Interviewer: What chemical problem does this site on the DUF424 family protein from Methanosarcinaceae archaeon Am2 pose?

Designer: It mixes hydrophobic and aromatic side chains with polar groups and exposed backbone. A nanobody has to cover the greasy parts without leaving buried polar atoms unpaired. All structures here are computed, and each outcome is likewise a prediction about the interface, not a measurement.

Interviewer: The target sequence is: MYVKTYKSEKNFMVAVCDRDLIGQKLKNEKCEIHVSASFYQGNEADAETVTRLLMSATTANLIGKKSVSCAIDCELIDPDSVIYFGDIPHALYFTI

The starting nanobody is: QVQLVESGGGLVQAGGSLRLSCAASGRTDSIAAMGWFRQAQGKEREFVATILWIGGGTYYTNSVKGRFTISRDDATNTVYLQMNSLKPEDTAIYYCAAGRNLSLKGLFDEGGYDYWGQGTQVTVSS

In silico complex, binder last:
Amino acid sequence: MYVKTYKSEKNFMVAVCDRDLIGQKLKNEKCEIHVSASFYQGNEADAETVTRLLMSATTANLIGKKSVSCAIDCELIDPDSVIYFGDIPHALYFTI
Amino acid sequence: QVQLVESGGGLVQAGGSLRLSCAASGRTDSIAAMGWFRQAQGKEREFVATILWIGGGTYYTNSVKGRFTISRDDATNTVYLQMNSLKPEDTAIYYCAAGRNLSLKGLFDEGGYDYWGQGTQVTVSS
């Protein structure tokens, strides 16, 4: 997985993407997303590293089966809040 | 607590370009996303594009991808919609919207947004 972090004074956002998705344009019945390298392509990370970063995040943006599974498994994401581009899941997380 | 003011609308020939602006004022530190909706005469308001405030992730309705670009300026709390290769079917009132606590599904629905501008007319002639 690729993980990229975005830090501001009060926010720590973690973007997570399955490796094979970088550069793809994904479409469903409502919208199109470009899995842009500038937004998603940070460091390569395993599931353990991604999970630690997600647990410290105030927000997260996840795309791909592996990436979204990490957030579901640590209970940050409700499976019912996931949208799909074909078989590819996408999810956002916000903490109050 | 948040006021949105749109500008940049007008009349343009097909194939032309316009740049819409939306300036946010008030308590803008709570904004999670800003975006654009449009309403053609006799139609429901539809999602056009949105940008996430943290990280800048962008989403577009299918009919405008490749022609429209949403961007932001953090210094001025302003969001832009660059509209290129305009078609008569793009004719609508364009509304700026801002949301505080958005779900992903709520990004594409007007019900997910808390604050709205009054709209700016875009007319594309053949």
């Amino acid at each position: 997985m690729y993980v990229k972090t975005y830090k501001s004074e009060k926010n720590f956002m973690v973007a997570v993407c399955d490796r094979d998705l970088i550069g793809q344009k994904l479409k469903n019945e409502k919208c199109e997303i470009h899995v842009s390298a500038s937004f998603y392509q940070g460091n390569e990370a395993d599931a353990e590293t991604v999970t630690r970063l997600l647990m410290s995040a105030t927000t997260a943006n996840l795309i791909g089966k592996k990436s979204v599974s990490c957030a579901i498994d640590c209970e940050l994401i409700d499976p019912d809040s996931v949208i799909y581009f074909g078989d590819i899941p996408h999810a956002l997380y916000f903490t109050i | 607590q948040v006021q949105l003011v749109e500008s940049g609308g007008g009349l343009v020939q097909a194939g032309g370009s316009l740049r819409l602006s939306c300036a946010a004022s008030g308590r803008t530190d709570s904004i999670a996303a800003m975006g654009w909706f449009r309403q053609a005469q006799g139609k429901e308001r539809e999602f056009v594009a949105t940008i996430l405030w943290i990280g800048g992730g962008t989403y577009y309705t299918n009919s405008v991808k490749g022609r429209f670009t949403i961007s932001r300026d953090d210094a001025t709390n302003t969001v832009y919609l660059q509209m290129n290769s305009l078609k008569p079917e793009d004719t609508a009132i364009y509304y700026c919207a801002a949301g505080r606590n958005l779900s992903l599904k709520g990004l594409f629905d007007e019900g997910g947004y808390d604050y709205w501008g009054q709209g700016t007319q875009v007319t594309v002639s053949s």

Numbering runs sequentially along each chain, not by an antibody scheme. What does Y59T in CDR2 do?

Designer: It ranks worse. Binder Tyr59 lies against target Ile33 and His90 and hydrogen-bonds to Asn61 and His90. Threonine keeps a hydroxyl but probably cannot reach as far, and the variant has no reliable placement.

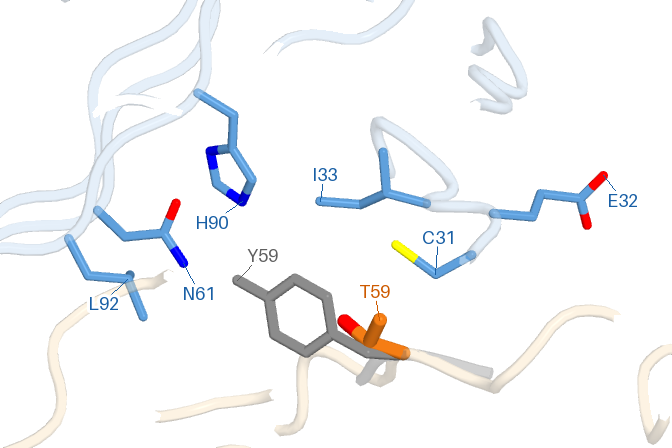
Y59T near target Ile33, Asn61 and His90, with the old side chain gray, the new one orange and target residues blue. These views use one predicted model apiece and draw its polar contacts as dashes; some don't hold up in repeat predictions, and the text doesn't count them.

Interviewer: And Y59I/L104Y/L107I?

Designer: This ranks lower than the start, with an uncertain pose. In CDR3, Leu104 originally nestles against target Ile83, His90, Ala91 and Leu92, while Leu107 only grazes Leu92. Tyrosine may crowd that patch, but losing Tyr59 could suffice.

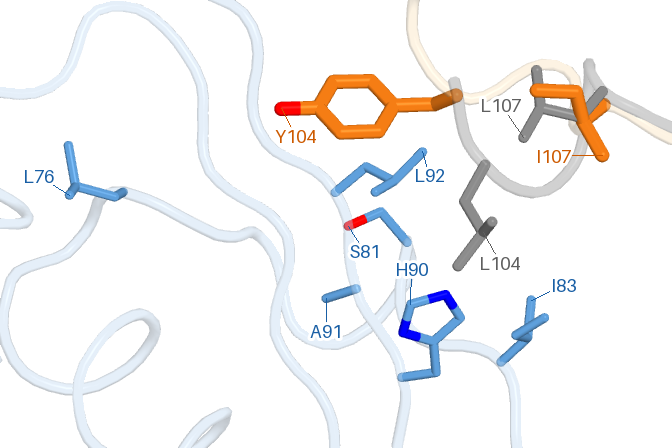
L104Y/L107I laid onto the earlier pose, near target Ile83, His90 and Leu92.

Interviewer: What about L52K/G57S/Y59N, all in CDR2?

Designer: It ranks far worse, and no dependable pose emerges. Lysine puts a charge where Leu52 meets target Leu92, serine replaces a glycine brushing target Phe39, and Tyr59's ring goes. Their effects cannot be separated.

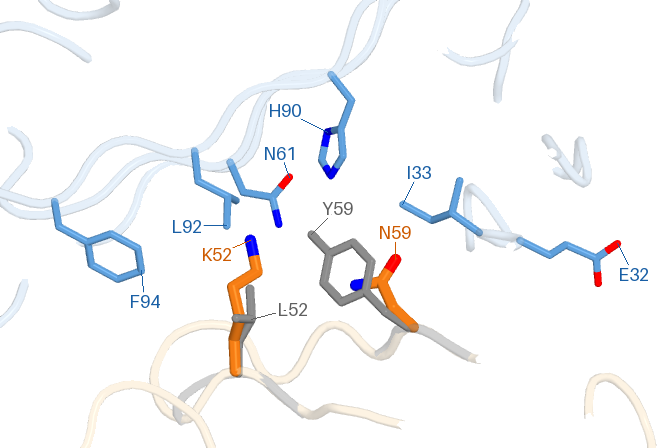
L52K/Y59N laid onto the earlier pose, near target Ile33, His90 and Leu92.

Interviewer: How does L104N fare alone?

Designer: It ranks about the same. Asparagine still touches target Ile83, Ala91 and Leu92 and hydrogen-bonds to the backbone of His90 and Leu92, perhaps offsetting the lost hydrophobicity. Binder Lys65 gains a salt bridge to target Glu32 and binder Leu107 settles against Leu92, while binder Lys105 leaves Ile83. The start remains the best design so far.

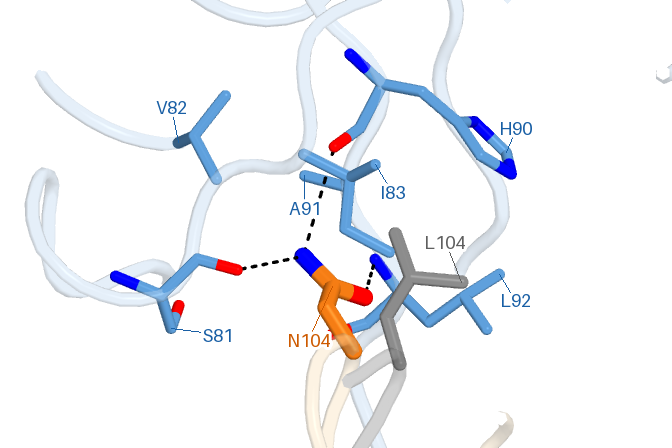
L104N beside target Ile83, His90, Ala91 and Leu92.

Interviewer: And its neighbor, with K105R?

Designer: The ranking is essentially unchanged. Lys105 hydrogen-bonds to the backbone of target Asp80 and touches Ser81 and Ile83. Arginine trades the Ser81 contact for a bond to the Val82 backbone, with no evident benefit.

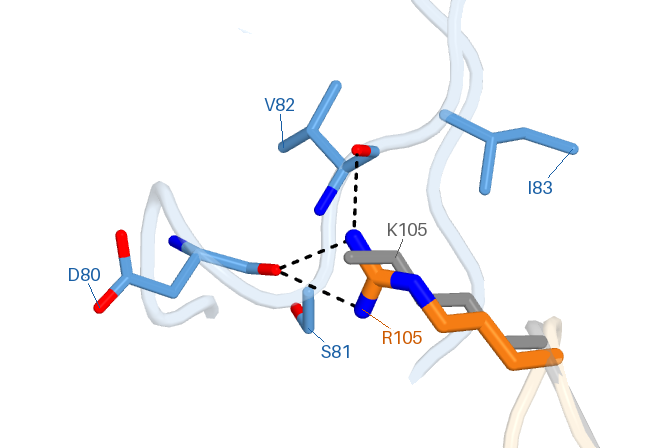
K105R beside target Asp80, Val82 and Ile83.

Interviewer: What happens with G55N/G56S/G57T?

Designer: The modelled interface deteriorates. These CDR2 glycines all skim target Phe39, and Gly55 also skims Tyr6 and Met13. Polar side chains may suit that surface poorly or restrict the loop, but the pose is too uncertain to tell.

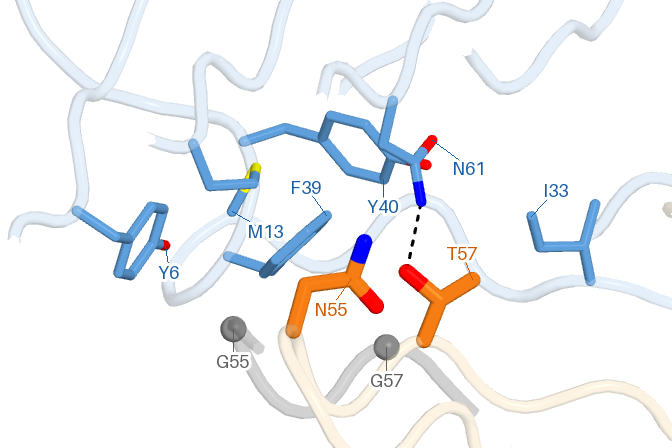
G55N/G57T near target Tyr6, Met13 and Phe39.

Interviewer: And G57D/L104F/D109N?

Designer: That combination is computed to be unfavorable, without a trustworthy pose. Asp109 in CDR3 has no lasting target contact, so suspicion falls more on the charge near target Phe39 or the larger ring near target Ile83.

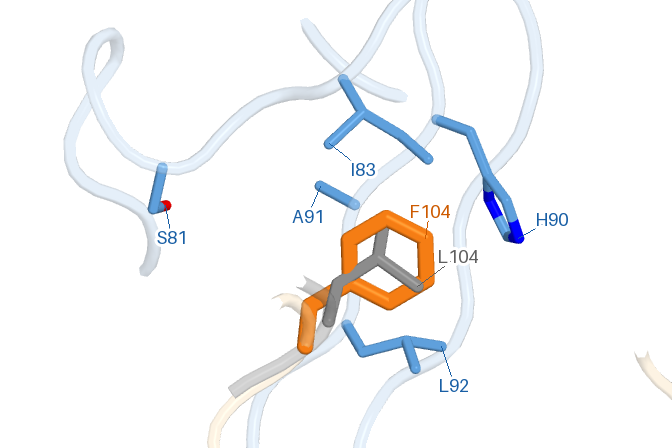
L104F near target Ile83, His90 and Leu92.

Interviewer: What does K105S do?

Designer: It ranks level with the start. Serine holds none of lysine's contacts with target Asp80, Ser81 and Ile83, so those apparently contribute little.

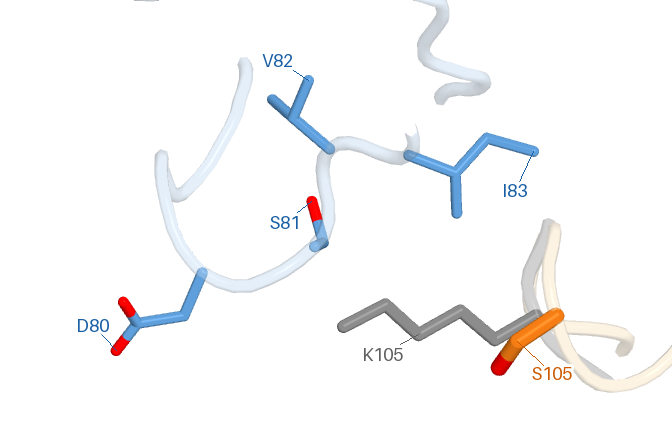
K105S near target Asp80, Ser81 and Ile83.

Interviewer: How about G56M/Y59L?

Designer: It ranks lower, and its placement is unresolved. Leucine cannot make Tyr59's hydrogen bonds to target Asn61 and His90, though methionine's bulk near target Phe39 could also matter.

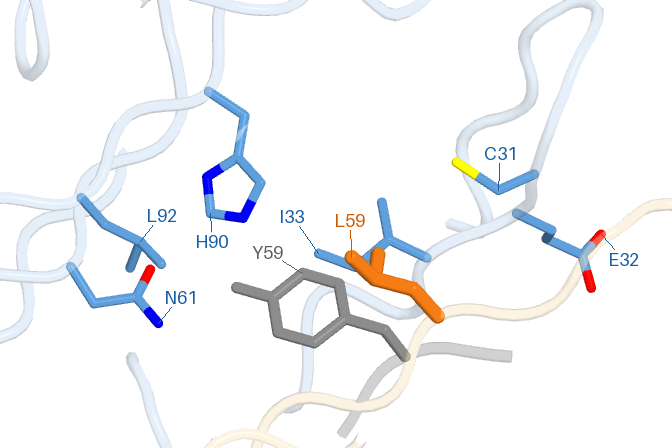
Y59L near target Ile33, Asn61 and His90.

Interviewer: And G55M/L104Y?

Designer: The pair ranks worse, with no convincing pose. Tyr59 is intact, so crowding near target Met13 or around target Ile83 and Leu92 is a plausible, unproven cause.

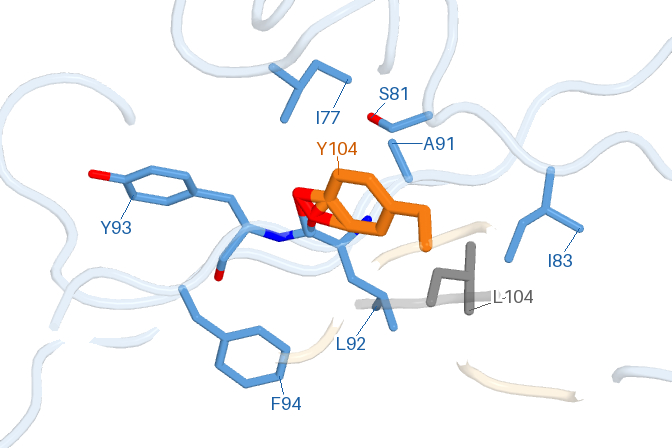
L104Y near target Ile83, Ala91 and Leu92.

Interviewer: What of G55F/G57I/Y59H?

Designer: It is computed to be unfavorable. Histidine is aromatic but shorter than tyrosine and may miss target Asn61 and His90, while the glycines near target Phe39 gain bulk. With the pose in doubt, no single cause stands out.

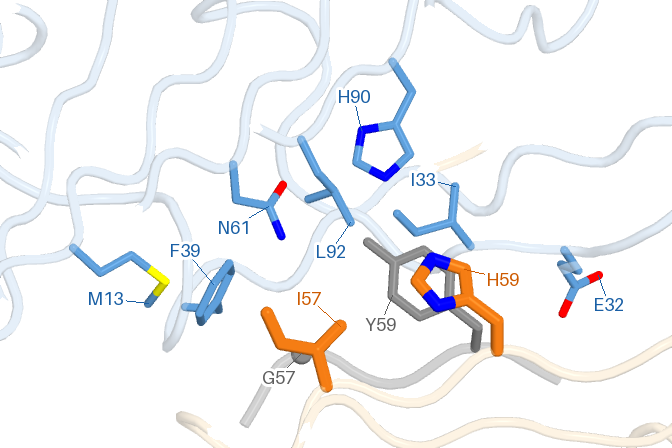
G57I/Y59H near target Ile33, Phe39 and His90.

Interviewer: What does A32L/L52W/G55V give?

Designer: It ranks far better and becomes the best design so far. Leu32 in CDR1 keeps alanine's contact with target Phe94, and Trp52 spans target Leu92 and Phe94. Val55 meets target Thr59 and Leu92, and its backbone hydrogen-bonds to Asn61. Binder Ile54 leaves target Met13 for Thr59, gaining backbone hydrogen bonds to Asn11 and Thr59. Fuller hydrophobic coverage may explain the gain, but no mutation is isolated.

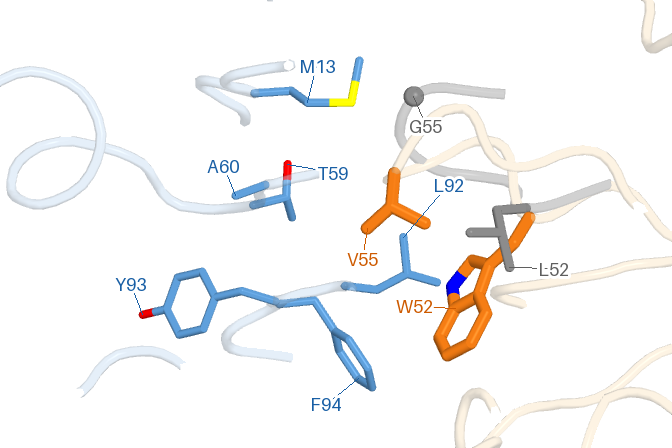
L52W/G55V near target Thr59, Leu92 and Phe94, with the old binder laid onto the new pose.

Interviewer: From there, W52L/G56D?

Designer: This ranks far lower. Leu52 keeps target Leu92 but not Phe94. Asp56 makes no stable contact where glycine skimmed target Met13, Phe39 and Asn61, and binder Ile54 loses its backbone bonds. A charge beside that largely hydrophobic patch may be unwelcome, though the mutations are confounded.

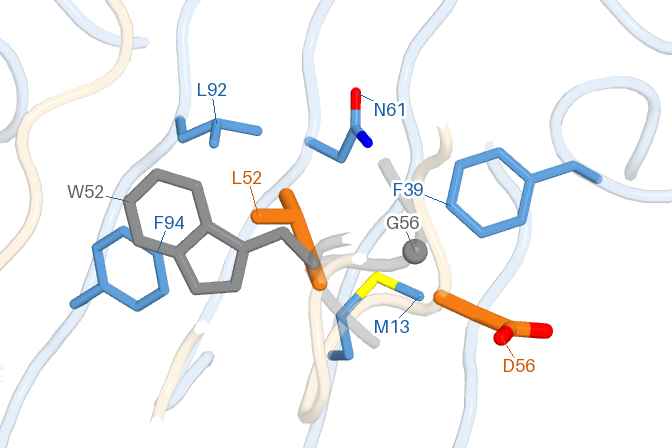
W52L/G56D near target Met13, Phe39, Leu92 and Phe94.

Interviewer: And L32A/G57F?

Designer: It ranks worse than the best design so far. Phe57 reaches target Phe39 and Tyr40, and binder Asn62 touches target Lys27. However, Ala32 drops away from target Phe94, and binder Ile54 and Val55 lose their backbone bonds. These losses may outweigh the gains.

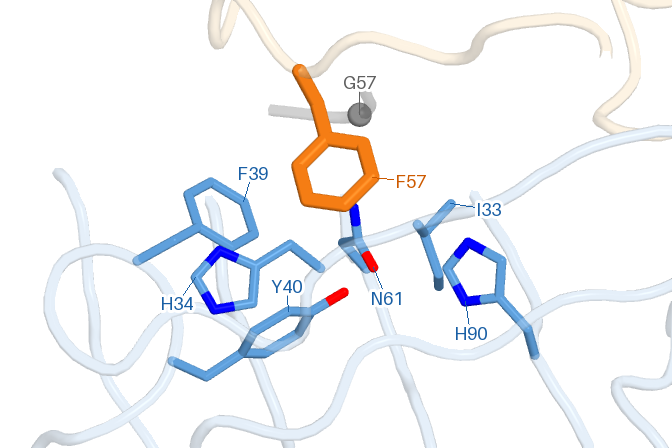
G57F near target Ile33, Phe39 and Tyr40.

Interviewer: What about V55G/G57F, keeping Leu32?

Designer: The modelled interface improves, and both mutations are carried forward. Where Gly57 only brushed target Asn61, Phe57 rests on Ile33, Phe39 and Tyr40, a good match for a nonpolar ring. Gly55 gives up valine's contacts and skims target Met13 and Phe39. Binder Ile54's backbone bonds and binder Asn62's contact with target Cys31 disappear, so they seem dispensable.

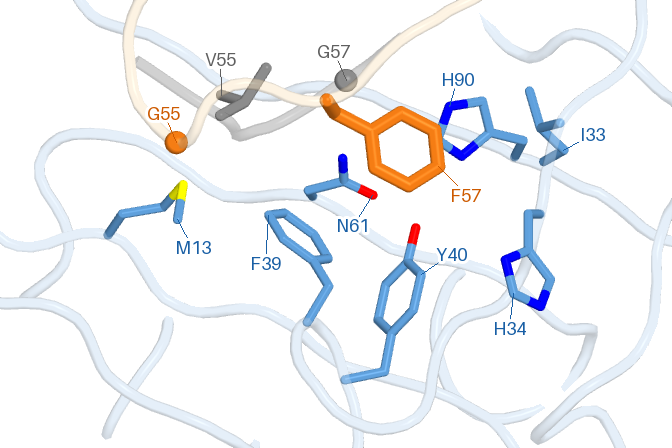
V55G/G57F near target Ile33, Phe39 and Tyr40, with the old binder laid onto the new pose.

Interviewer: And W52L alone on that design?

Designer: It ranks higher and is kept. Leucine holds target Leu92 and gives up Phe94, so the contacts don't explain the gain. It does cast more suspicion on Asp56 in W52L/G56D, although the background differed.

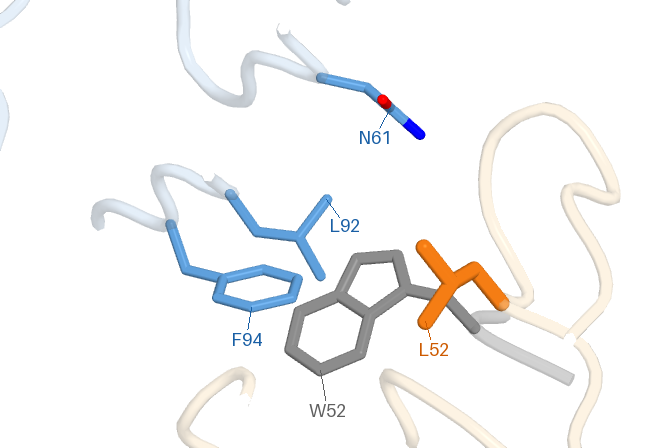
W52L beside target Leu92 and Phe94.

Interviewer: How does G55K/F108N fare?

Designer: It ranks far worse. Phe108 in CDR3 covers target Lys30, Cys31 and Ile83, whereas asparagine retains only Lys30. Lys55 lies along target Tyr6, Met13 and Phe39. Binder Ile54 loses target Asn11, while binder Asn62 regains Cys31. Either lost hydrophobic cover or a poorly accommodated charge could be responsible.

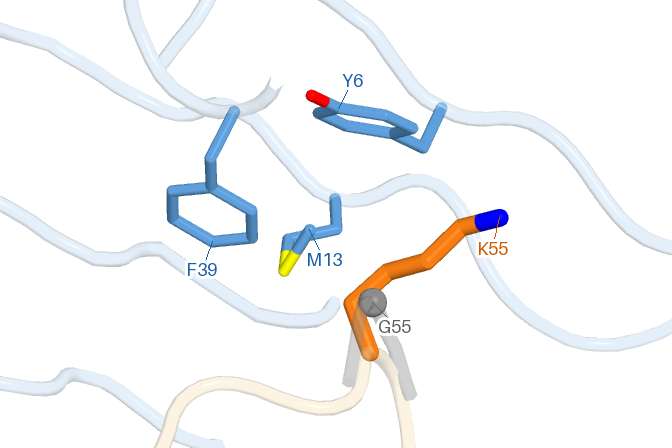
G55K beside target Tyr6, Met13 and Phe39.

Interviewer: And F57D?

Designer: It is computed to be strongly unfavorable. Aspartate still touches target Phe39 and Tyr40 and hydrogen-bonds to Tyr40 and Asn61, and binder Asn62 gains a bond to the target Glu29 backbone. But target Ile33 is lost, and the new bonds probably cannot repay stripping water from a carboxylate.

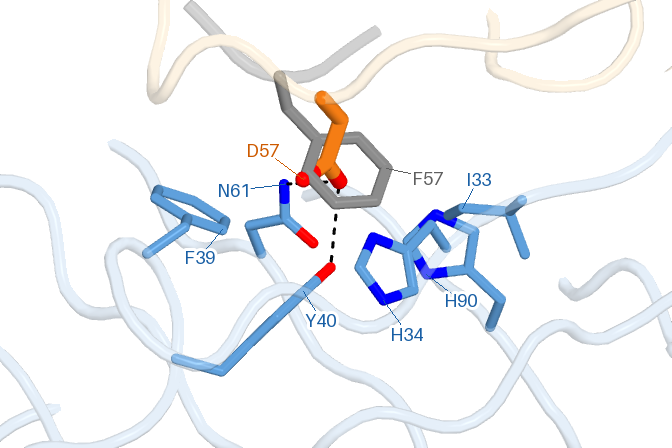
F57D among target Ile33, Phe39, Tyr40 and Asn61.

Interviewer: Which design is best overall?

Designer: The one carrying just A32L/G57F relative to the start. It ranks far better than the start, with a confidently predicted interface.

Its sequence is: QVQLVESGGGLVQAGGSLRLSCAASGRTDSILAMGWFRQAQGKEREFVATILWIGGFTYYTNSVKGRFTISRDDATNTVYLQMNSLKPEDTAIYYCAAGRNLSLKGLFDEGGYDYWGQGTQVTVSS

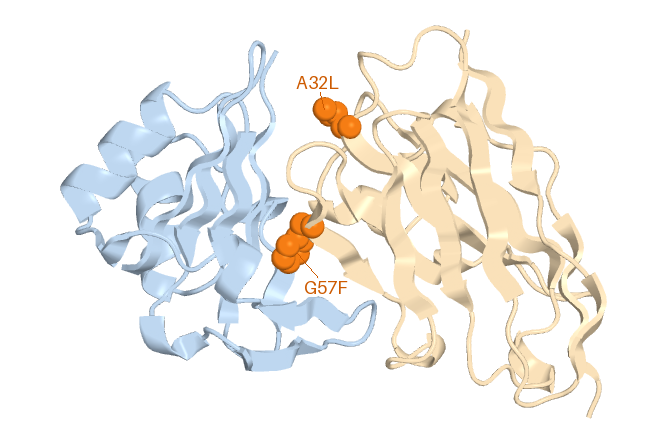
The final complex, with the target pale blue, the binder pale orange and the side chains that differ from the start as orange spheres.

Interviewer: So what does this target want from a binder?

Designer: The predictions favor hydrophobic coverage: binder Leu32 on target Phe94, Leu52 on Leu92, and Phe57 on Ile33, Phe39 and Tyr40, though Leu32's contribution is never isolated. They favor keeping Tyr59, with its ring on target Ile33 and its hydrogen bond to His90, since every variant replacing it ranks lower.

The modelled interface also has binder Ile54 against target Asn11 and Met13, binder Tyr60 pairing backbones with target Glu32, and binder Phe108 over target Cys31 and Ile83. Binder position 104 accepts leucine or asparagine, and 105 tolerates lysine, arginine or serine.

The clearest thing to avoid is aspartate at binder position 57. Charges at 52, 55 or 56, aromatics at 104 and asparagine at 108 also look unfavorable, but only on evidence from combined mutations.